Sequence changes in a minibinder against acylphosphatase

The target was acylphosphatase from Candidatus Gottesmanbacteria, possibly a single domain of the protein.

Target sequence: MDKSIKRVHVYISGEVTGVGFRSWTLHNARKLGLIGWVKNTADSKVEAVFEGVKDRLCNMIKKCKKGPEVSFVESVDEQWQEAKGEFQTFEIRS

Starting binder sequence: QNLERMSPEQLIALLLQLLPQNGLPAADADYYRMIFQDYRSGDISESVFRVRAIRRIERLQAGNLGEDEDDEQARRLRRLRRRQQQ

Folding the sequences together gives this model.
């Protein structure tokens, strides 16, 4: 089991705005003990940064590929990085 | 009870009653309060809110305590219903 702390930056494309994706992400990230943020982008994607234990990050990404009820996720672009330690909680950014 | 006839305010009130009655944690109630606030702020439509709330209520009343996130076929059918109502 990999316990290292990592960071992943994602862009989620599809029918993902207007469906409660940000609130769903906040709820699930907090349940997984992840910190970071989620927001809508100007081009109708959902952008998020997650920091935490790698196994929990992988679980979160798996959830993002499905999304909340009423969404339709076409793709999740993942950029894995070393954790920067800059977050204290998980928040929605407008 | 006929959930389709209830207002969004009635739906969230019922859901907030049902979640603790079924032993679900405060975080789950907080989540549905956020979804209701998303509706009130205009971030999601009434139709989207209603699908989310009614499905959760129906699952709780049937004894299914988990979120329905892993049932892809059911999610597809609910998405199609939402689009037909918009």
């Amino acid at each position: 089991m990999d316990k290292s702390i990592k960071r992943v930056h994602v862009y989620i494309s599809g029918e993902v705005t207007g469906v409660g994706f940000r609130s769903w992400t906040l709820h699930n990230a907090r349940k997984l003990g992840l910190i970071g943020w989620v927001k809508n982008t100007a081009d109708s994607k959902v952008e998020a940064v997650f920091e935490g234990v790698k196994d929990r990050l992988c679980n979160m990404i798996k959830k993002c590929k499905k999304g909340p009820e009423v969404s339709f996720v076409e793709s999740v672009d993942e950029q894995w990085q070393e954790a920067k330690g800059e977050f204290q909680t998980f928040e929605i950014r407008s | 009870q006929n959930l389709e006839r209830m207002s969004p305010e009635q739906l969230i009130a019922l859901l907030l009653q049902l979640l603790p009655q079924n032993g679900l944690p405060a975080a789950d109630a907080d989540y549905y309060r956020m979804i209701f606030q998303d509706y009130r702020s205009g971030d999601i439509s009434e139709s989207v809110f209603r699908v989310r709330a009614i499905r959760r209520i129906e699952r709780l009343q049937a004894g299914n305590l988990g979120e329905d996130e892993d049932d892809e076929q059911a999610r597809r059918l609910r998405r199609l219903r939402r689009r037909q109502q918009q």

Nothing was measured experimentally, and all structures and effects on binding were predicted by computation.

(1) Changing binder Ile44 to Leu made the design far less likely to bind, by the model, than its parent, the starting sequence. From its loop, isoleucine had rested against target Gly18 and Val19, whereas leucine reached only Val19. New contacts from binder Val48 to target Val70 and from binder Glu67 to target His27 did not compensate. Since the two side chains are equally large, shape probably mattered.

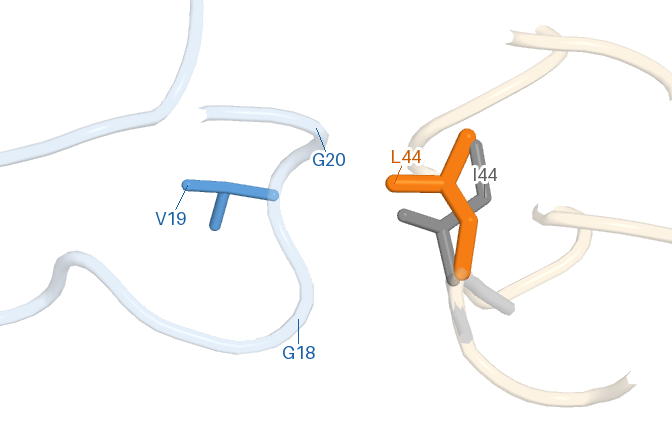
Binder Ile44 to Leu, with the old side chain in gray, the new one in orange and target Gly18, Val19 and Gly20 in blue. The close-ups each come from a single predicted structure, whose polar contacts are dashed; the text goes by what most predictions agree on, which may be fewer bonds.

(2) Val48 to Gln in helix 3 and Arg79 to His in helix 4 together made predicted binding much less likely. In the parent, Val48 had lain against target Val19, while Arg79 had contacted target Ser71 and Phe72 and hydrogen-bonded to the Ser71 backbone. The variant could not be placed reliably on the target. A polar amide at a hydrophobic contact or the shorter reach of histidine could have been responsible.

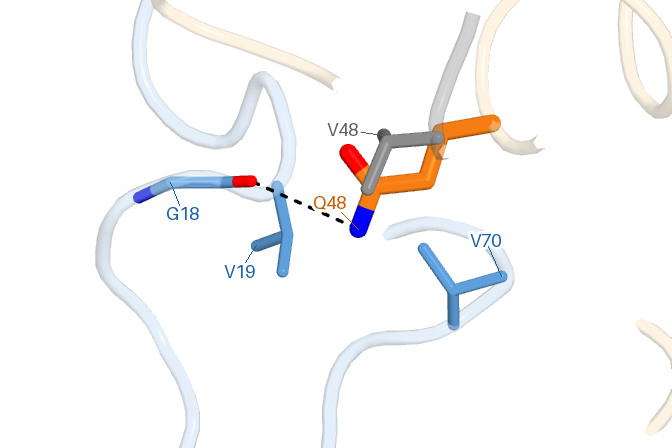
Binder Val48 to Gln, with target Gly18, Val19 and Val70.

(3) With Asp28 to Leu in helix 2 and Val51 to Lys in helix 3, the model rated binding far less likely and found no dependable arrangement of the complex. Asp28 had only grazed target His27, but Val51 had sat against target Glu69 and Val70. Putting a long, charged side chain beside that target valine was a plausible cause, although neither change was tested alone.

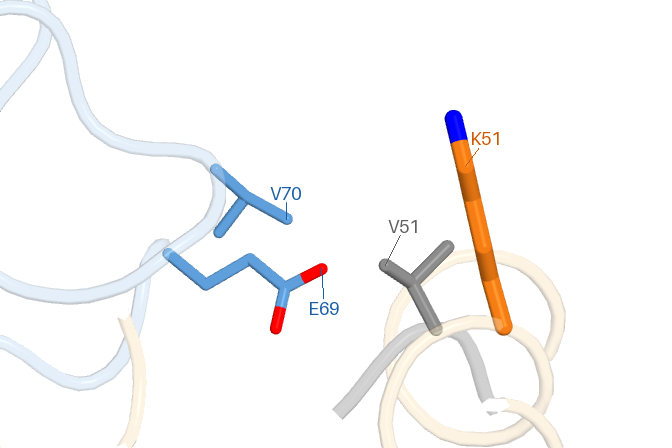
Binder Val51 to Lys, overlaid on the parent's pose, with target Glu69 and Val70.

(4) The loop change Ile44 to Arg left the variant much less likely to bind, according to the model. The parent's contact with target Gly18 and Val19 gave way to an uncertain binding position. Taken with the leucine result, this suggested that the site preferred a compact, hydrophobic side chain branched close to the backbone.

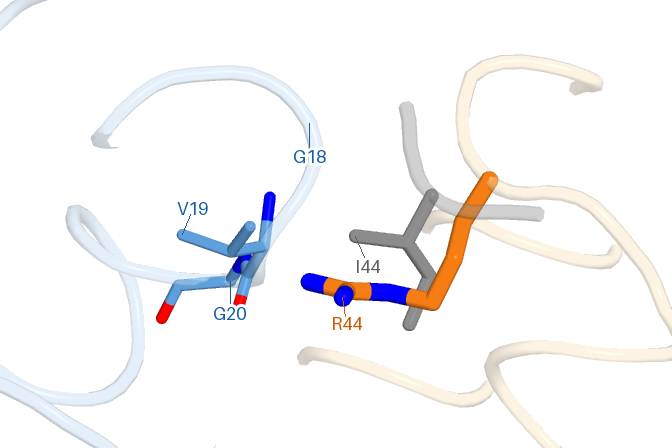
Binder Ile44 to Arg, overlaid on the parent's pose, with target Gly18, Val19 and Gly20.

(5) Binder Glu69 to Gly, in the loop before helix 4, made the design more likely to bind, by the model. The glutamate had formed a salt bridge with target Lys63, while glycine only brushed the target stretch from Lys66 to Glu69. Binder Glu67 now paired with target Lys63 and Lys31, though binder Arg52 and Arg78 stopped packing against target Glu69. Removing the side chain may have let the loop settle more comfortably. This variant became the parent.

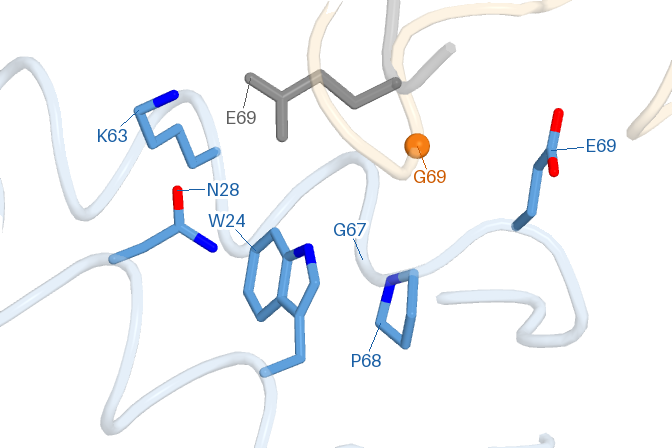
Binder Glu69 to Gly, with target Trp24, Asn28, Lys63, Gly67, Pro68 and Glu69.

(6) Two changes in helix 4, Ala74 to Thr and Arg82 to Asp, lowered the predicted likelihood of binding. Ala74 had lightly touched target Glu69, and Arg82 had made a salt bridge with target Glu15 and a hydrogen bond to the backbone of target Val70. Neither replacement held a steady contact, and binder Glu67 lost its bridge to target Lys63. The charge reversal seemed the likelier cause but was not isolated.

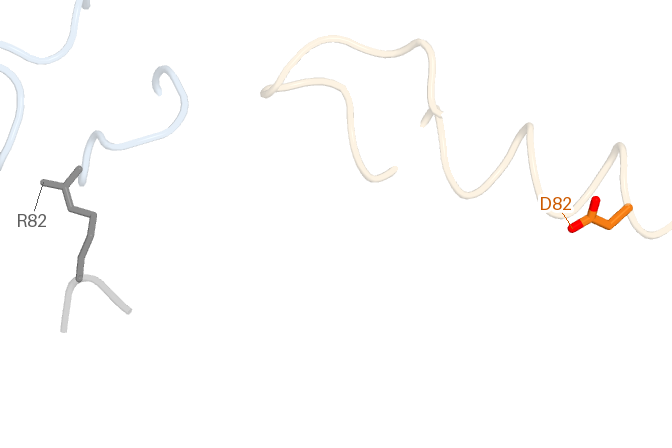
Binder Arg82 to Asp, with the parent overlaid on the variant's pose.

(7) After Gly66 to Thr, the model judged the binder about as likely to bind as before. Neither residue at this loop position engaged the target consistently, which may explain why the added side chain was tolerated. The change was not kept.

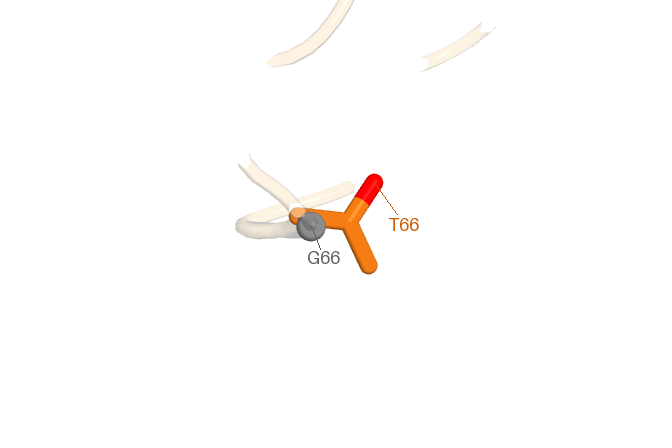
Binder Gly66 to Thr, with no target residue near enough to show.

(8) A variant combining Asp38 to Leu in helix 2 with Asp68 to Leu in the loop was far less likely to bind, by the model. Asp38 had hydrogen-bonded to target Ser23. Asp68 had leaned on target Trp24, bonded to it through its own backbone, and made another hydrogen bond to the backbone of target Glu69. No trustworthy complex emerged with the leucines. Their side chains cannot form hydrogen bonds, which may have mattered at either site.

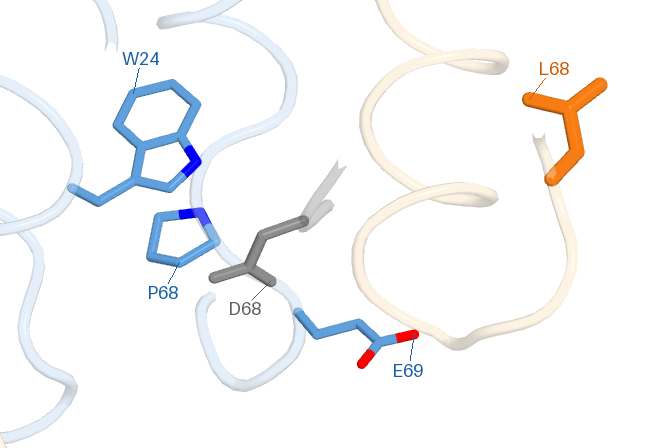
Binder Asp68 to Leu, overlaid on the parent's pose, with target Trp24, Pro68 and Glu69.

(9) Asp68 to Glu in the loop, together with Leu77 to Phe in helix 4, raised the modelled likelihood of binding. The longer Glu68 gave up target Trp24 and lay against target Pro68 and Glu69, keeping the hydrogen bond to the latter's backbone despite their like charges. Binder position 77 had no stable target contact before or after. The new loop packing offered an explanation, but the gain could not be assigned to either change. Both were carried forward in the new parent.

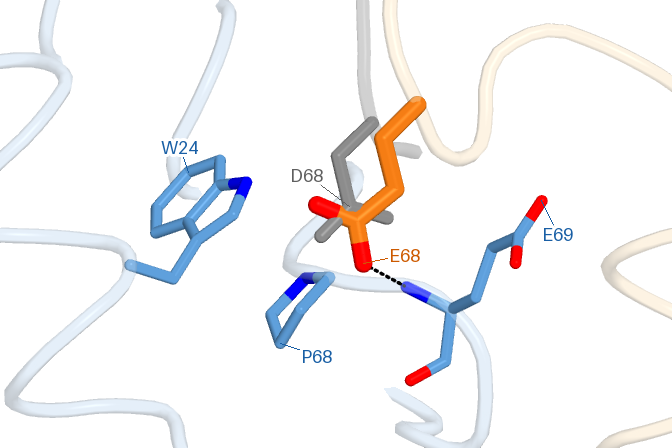
Binder Asp68 to Glu, with target Trp24, Pro68 and Glu69.

(10) When Ile12 to Gln in helix 1 accompanied Gly69 to Val in the loop, binding became far less likely in the model. Binder position 12 made no lasting target contact in either form. Valine pressed against target Glu69, which glycine had only skimmed. Meanwhile, binder Glu68 lost its contacts with target Pro68 and the target Glu69 backbone, and binder Asp70 lost its salt bridge to target Lys66. Valine may have displaced the loop, though an effect of Gln12 on the binder's fold was also possible.

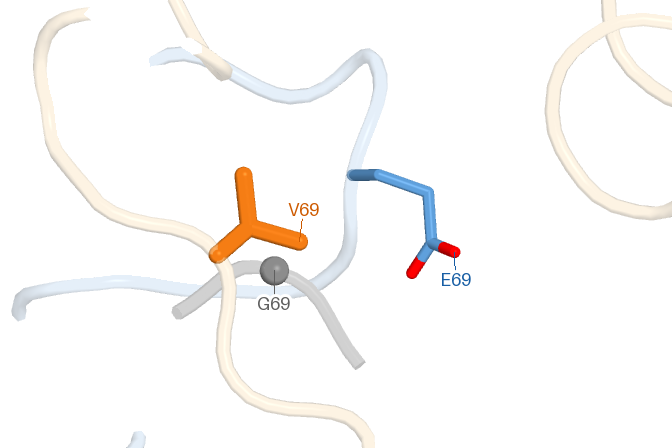
Binder Gly69 to Val, with target Glu69.

(11) The model scored Ala74 to Arg, in helix 4, as less likely to bind than the parent. Alanine had fitted against target Glu69, whereas arginine reached target Lys66 and hydrogen-bonded to the backbone there and at Gly67. Other polar contacts appeared, but the salt bridges from binder Arg55 to target Glu69 and from binder Glu67 to target Lys63 were lost, as was the packing of binder Glu68 against target Pro68. The larger residue apparently disturbed more than it added.

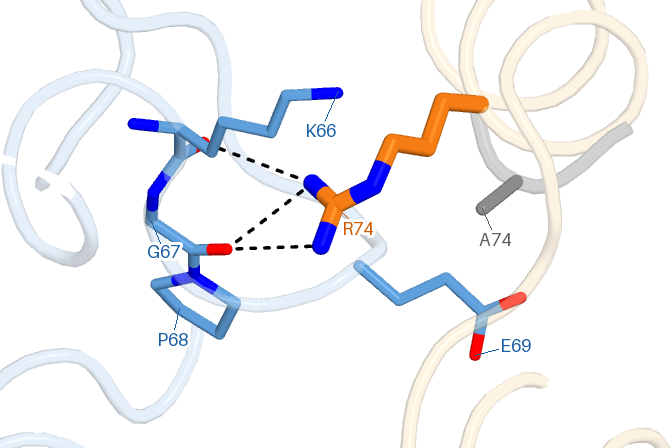
Binder Ala74 to Arg, with target Lys66, Gly67, Pro68 and Glu69.

(12) On its own, Gly69 to Val made the binder far less likely to bind, by the model. Valine again turned a glancing contact with target Glu69 into a fuller one. The salt bridges of binder Arg55 and Glu67 disappeared and binder Glu68 left target Pro68, although Glu67 found target His27 and binder Phe77 met target Glu69. Valine was therefore sufficient for a large decline without Gln12, perhaps because the loop needed the small size or backbone freedom of glycine.

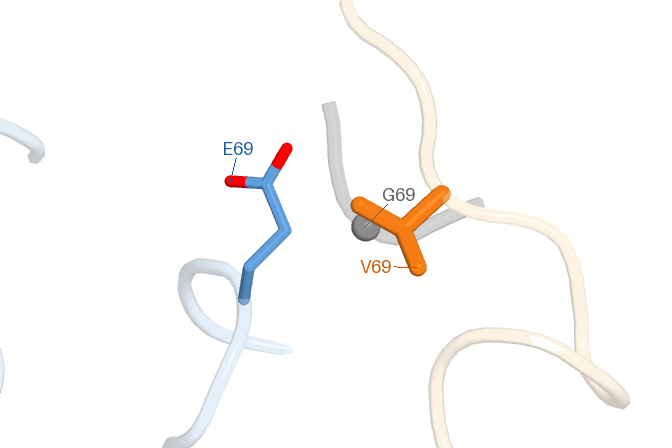
Binder Gly69 to Val, shown beside target Glu69.

(13) Val48 to Leu, in helix 3, sharply reduced the predicted likelihood of binding. Leucine kept the contact with target Val19 and added one with target Val70. However, binder Val51 and Arg52 both lost Val70, and binder Ile44 lost target Gly18. One extra carbon seemed enough to crowd neighbouring residues off a closely fitted patch.

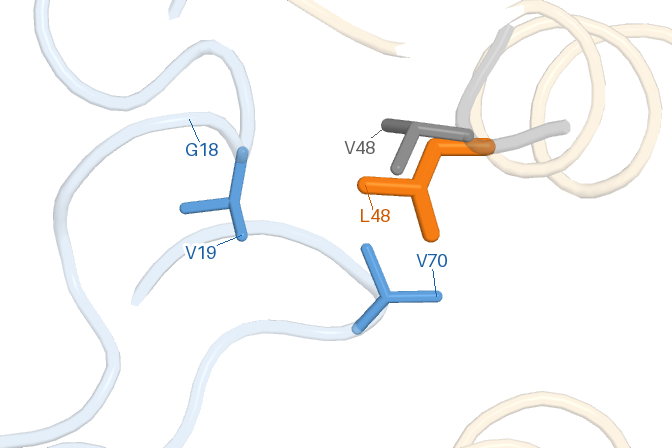
Binder Val48 to Leu, with target Gly18, Val19 and Val70.

(14) With Gln73 to Ala in helix 4, the computed likelihood of binding was essentially unchanged. Neither side chain had a persistent partner on the target. A new hydrogen bond from the backbone of binder Gly69 to target Glu69 brought no evident benefit, and the parent was retained.

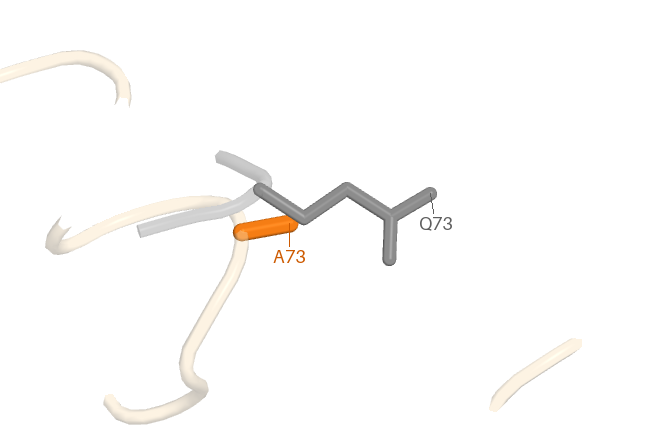
Binder Gln73 to Ala, with no target residue close enough to draw.

(15) The helix 2 change Tyr31 to Gln gave a variant that the model considered much less likely to bind. Tyrosine had packed against the rings of target Trp24 and His27, while glutamine kept only His27. An added hydrogen bond from binder Arg52 to the backbone of target Gly20 did not offset this, suggesting that the target helix favored a broad aromatic partner.

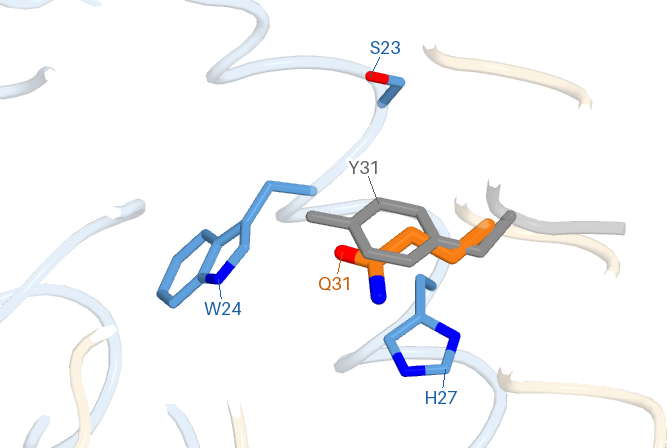
Binder Tyr31 to Gln, with target Ser23, Trp24 and His27.

(16) Combining Gly69 to Val with Ala74 to Arg made binding less likely, by the model. Val69 lay more fully against target Glu69 than glycine had, and Arg74 exchanged the alanine's contact there for hydrogen bonds to the backbone of target Lys66, Gly67 and Pro68. As with each single change, binder Arg55 and Glu67 lost their salt bridges and binder Glu68 left target Pro68. The decline was smaller than with valine alone, possibly owing to the Arg74 bonds and to new bridges from binder Asp71 to target Lys66 and binder Arg78 to target Glu15.

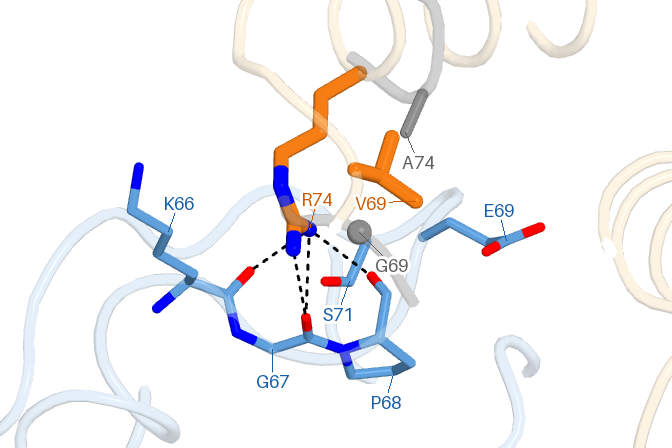
Binder Gly69 to Val and Ala74 to Arg, with target Lys66, Gly67, Pro68, Glu69 and Ser71.

(17) For Arg52 to Trp in helix 3 with Arg82 to Met in helix 4, binding was predicted to be far less likely. Arg52 had hydrogen-bonded to the backbone of target Val19 and rested on target Val70, but tryptophan met target Glu69 instead. Met82 lost the arginine's contact with target Phe72. The binder shifted on the target, and its Arg56 replaced Arg55 as the salt-bridge partner of target Glu69. Loss of the Arg52 anchor may have driven the shift, though the changes were not separated.

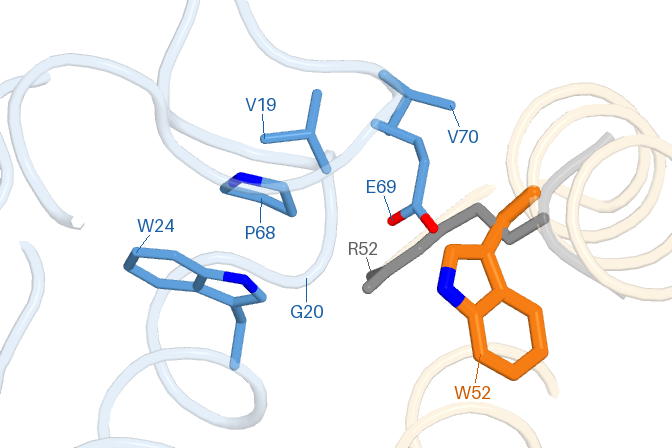
Binder Arg52 to Trp, with target Val19, Gly20, Trp24, Pro68, Glu69 and Val70.

(18) Changing Glu67 to Tyr in the binder loop made the variant much less likely to bind in the model. Tyrosine hydrogen-bonded to target Trp24 and lay against both it and target Asn28, but the salt bridge with target Lys63 was gone. The charge pair appeared to be worth more here than the added aromatic surface.

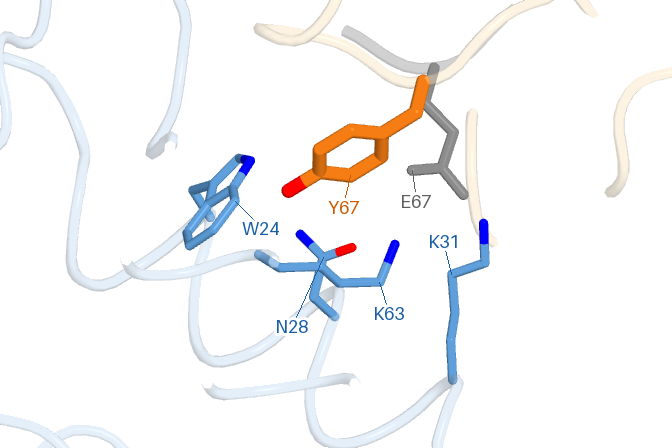
Binder Glu67 to Tyr, with target Trp24, Asn28, Lys31 and Lys63.

The best design overall was variant 9, which carried Asp68 to Glu, Glu69 to Gly and Leu77 to Phe. By the model, it was far more likely to bind than the starting design, and its interface was predicted with confidence.

Final binder sequence: QNLERMSPEQLIALLLQLLPQNGLPAADADYYRMIFQDYRSGDISESVFRVRAIRRIERLQAGNLGEEGDDEQARRFRRLRRRQQQ

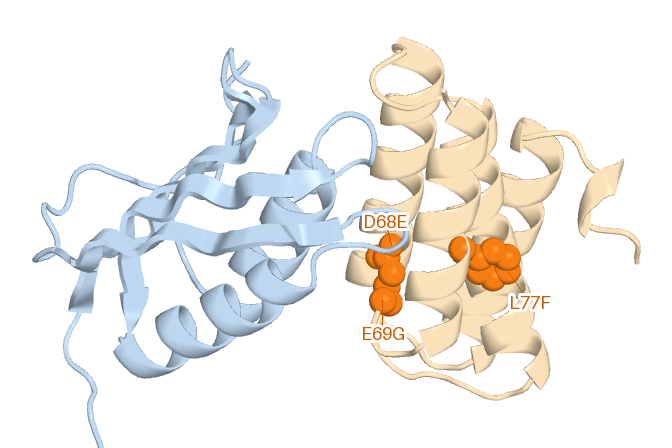
The final complex, with the target in pale blue, the binder in pale orange and the side chains that differ from the start as orange spheres.

The predictions favored a binder that fitted target Gly18, Val19 and Val70 with compact, branched hydrophobic residues, namely Ile44, Val48 and Val51. Even leucine was a poor substitute at positions 44 and 48. Beside them, binder Arg52 hydrogen-bonded to the target backbone. Along the target helix, the preferred design placed aromatic Tyr31 against Trp24 and His27, and polar Asp38 against Ser23. It also retained binder Met34 on target Leu26 and binder Asp43 opposite target Arg22, neither of which was varied.

Across target Lys63 to Phe72, the model preferred an acidic binder loop containing a glycine. Binder Glu67 and Asp70 paired with target Lys63 and Lys66, binder Glu68 lay on target Pro68 and Glu69, and binder Gly69 and Ala74 kept the surface facing target Glu69 small. Binder Arg55 supplied a countercharge for that glutamate, while binder Arg78 and Arg82 covered target Phe72. Evidence for binder positions 38, 51, 52, 68 and 82 came only from paired changes and was correspondingly weaker.

The predictions argued against charged or reshaped side chains at the hydrophobic patch, added bulk at binder positions 69 and 74, and removal of the ring at 31 or the acid at 67. Larger residues that gained contacts of their own while displacing those of their neighbours were repeatedly disfavored.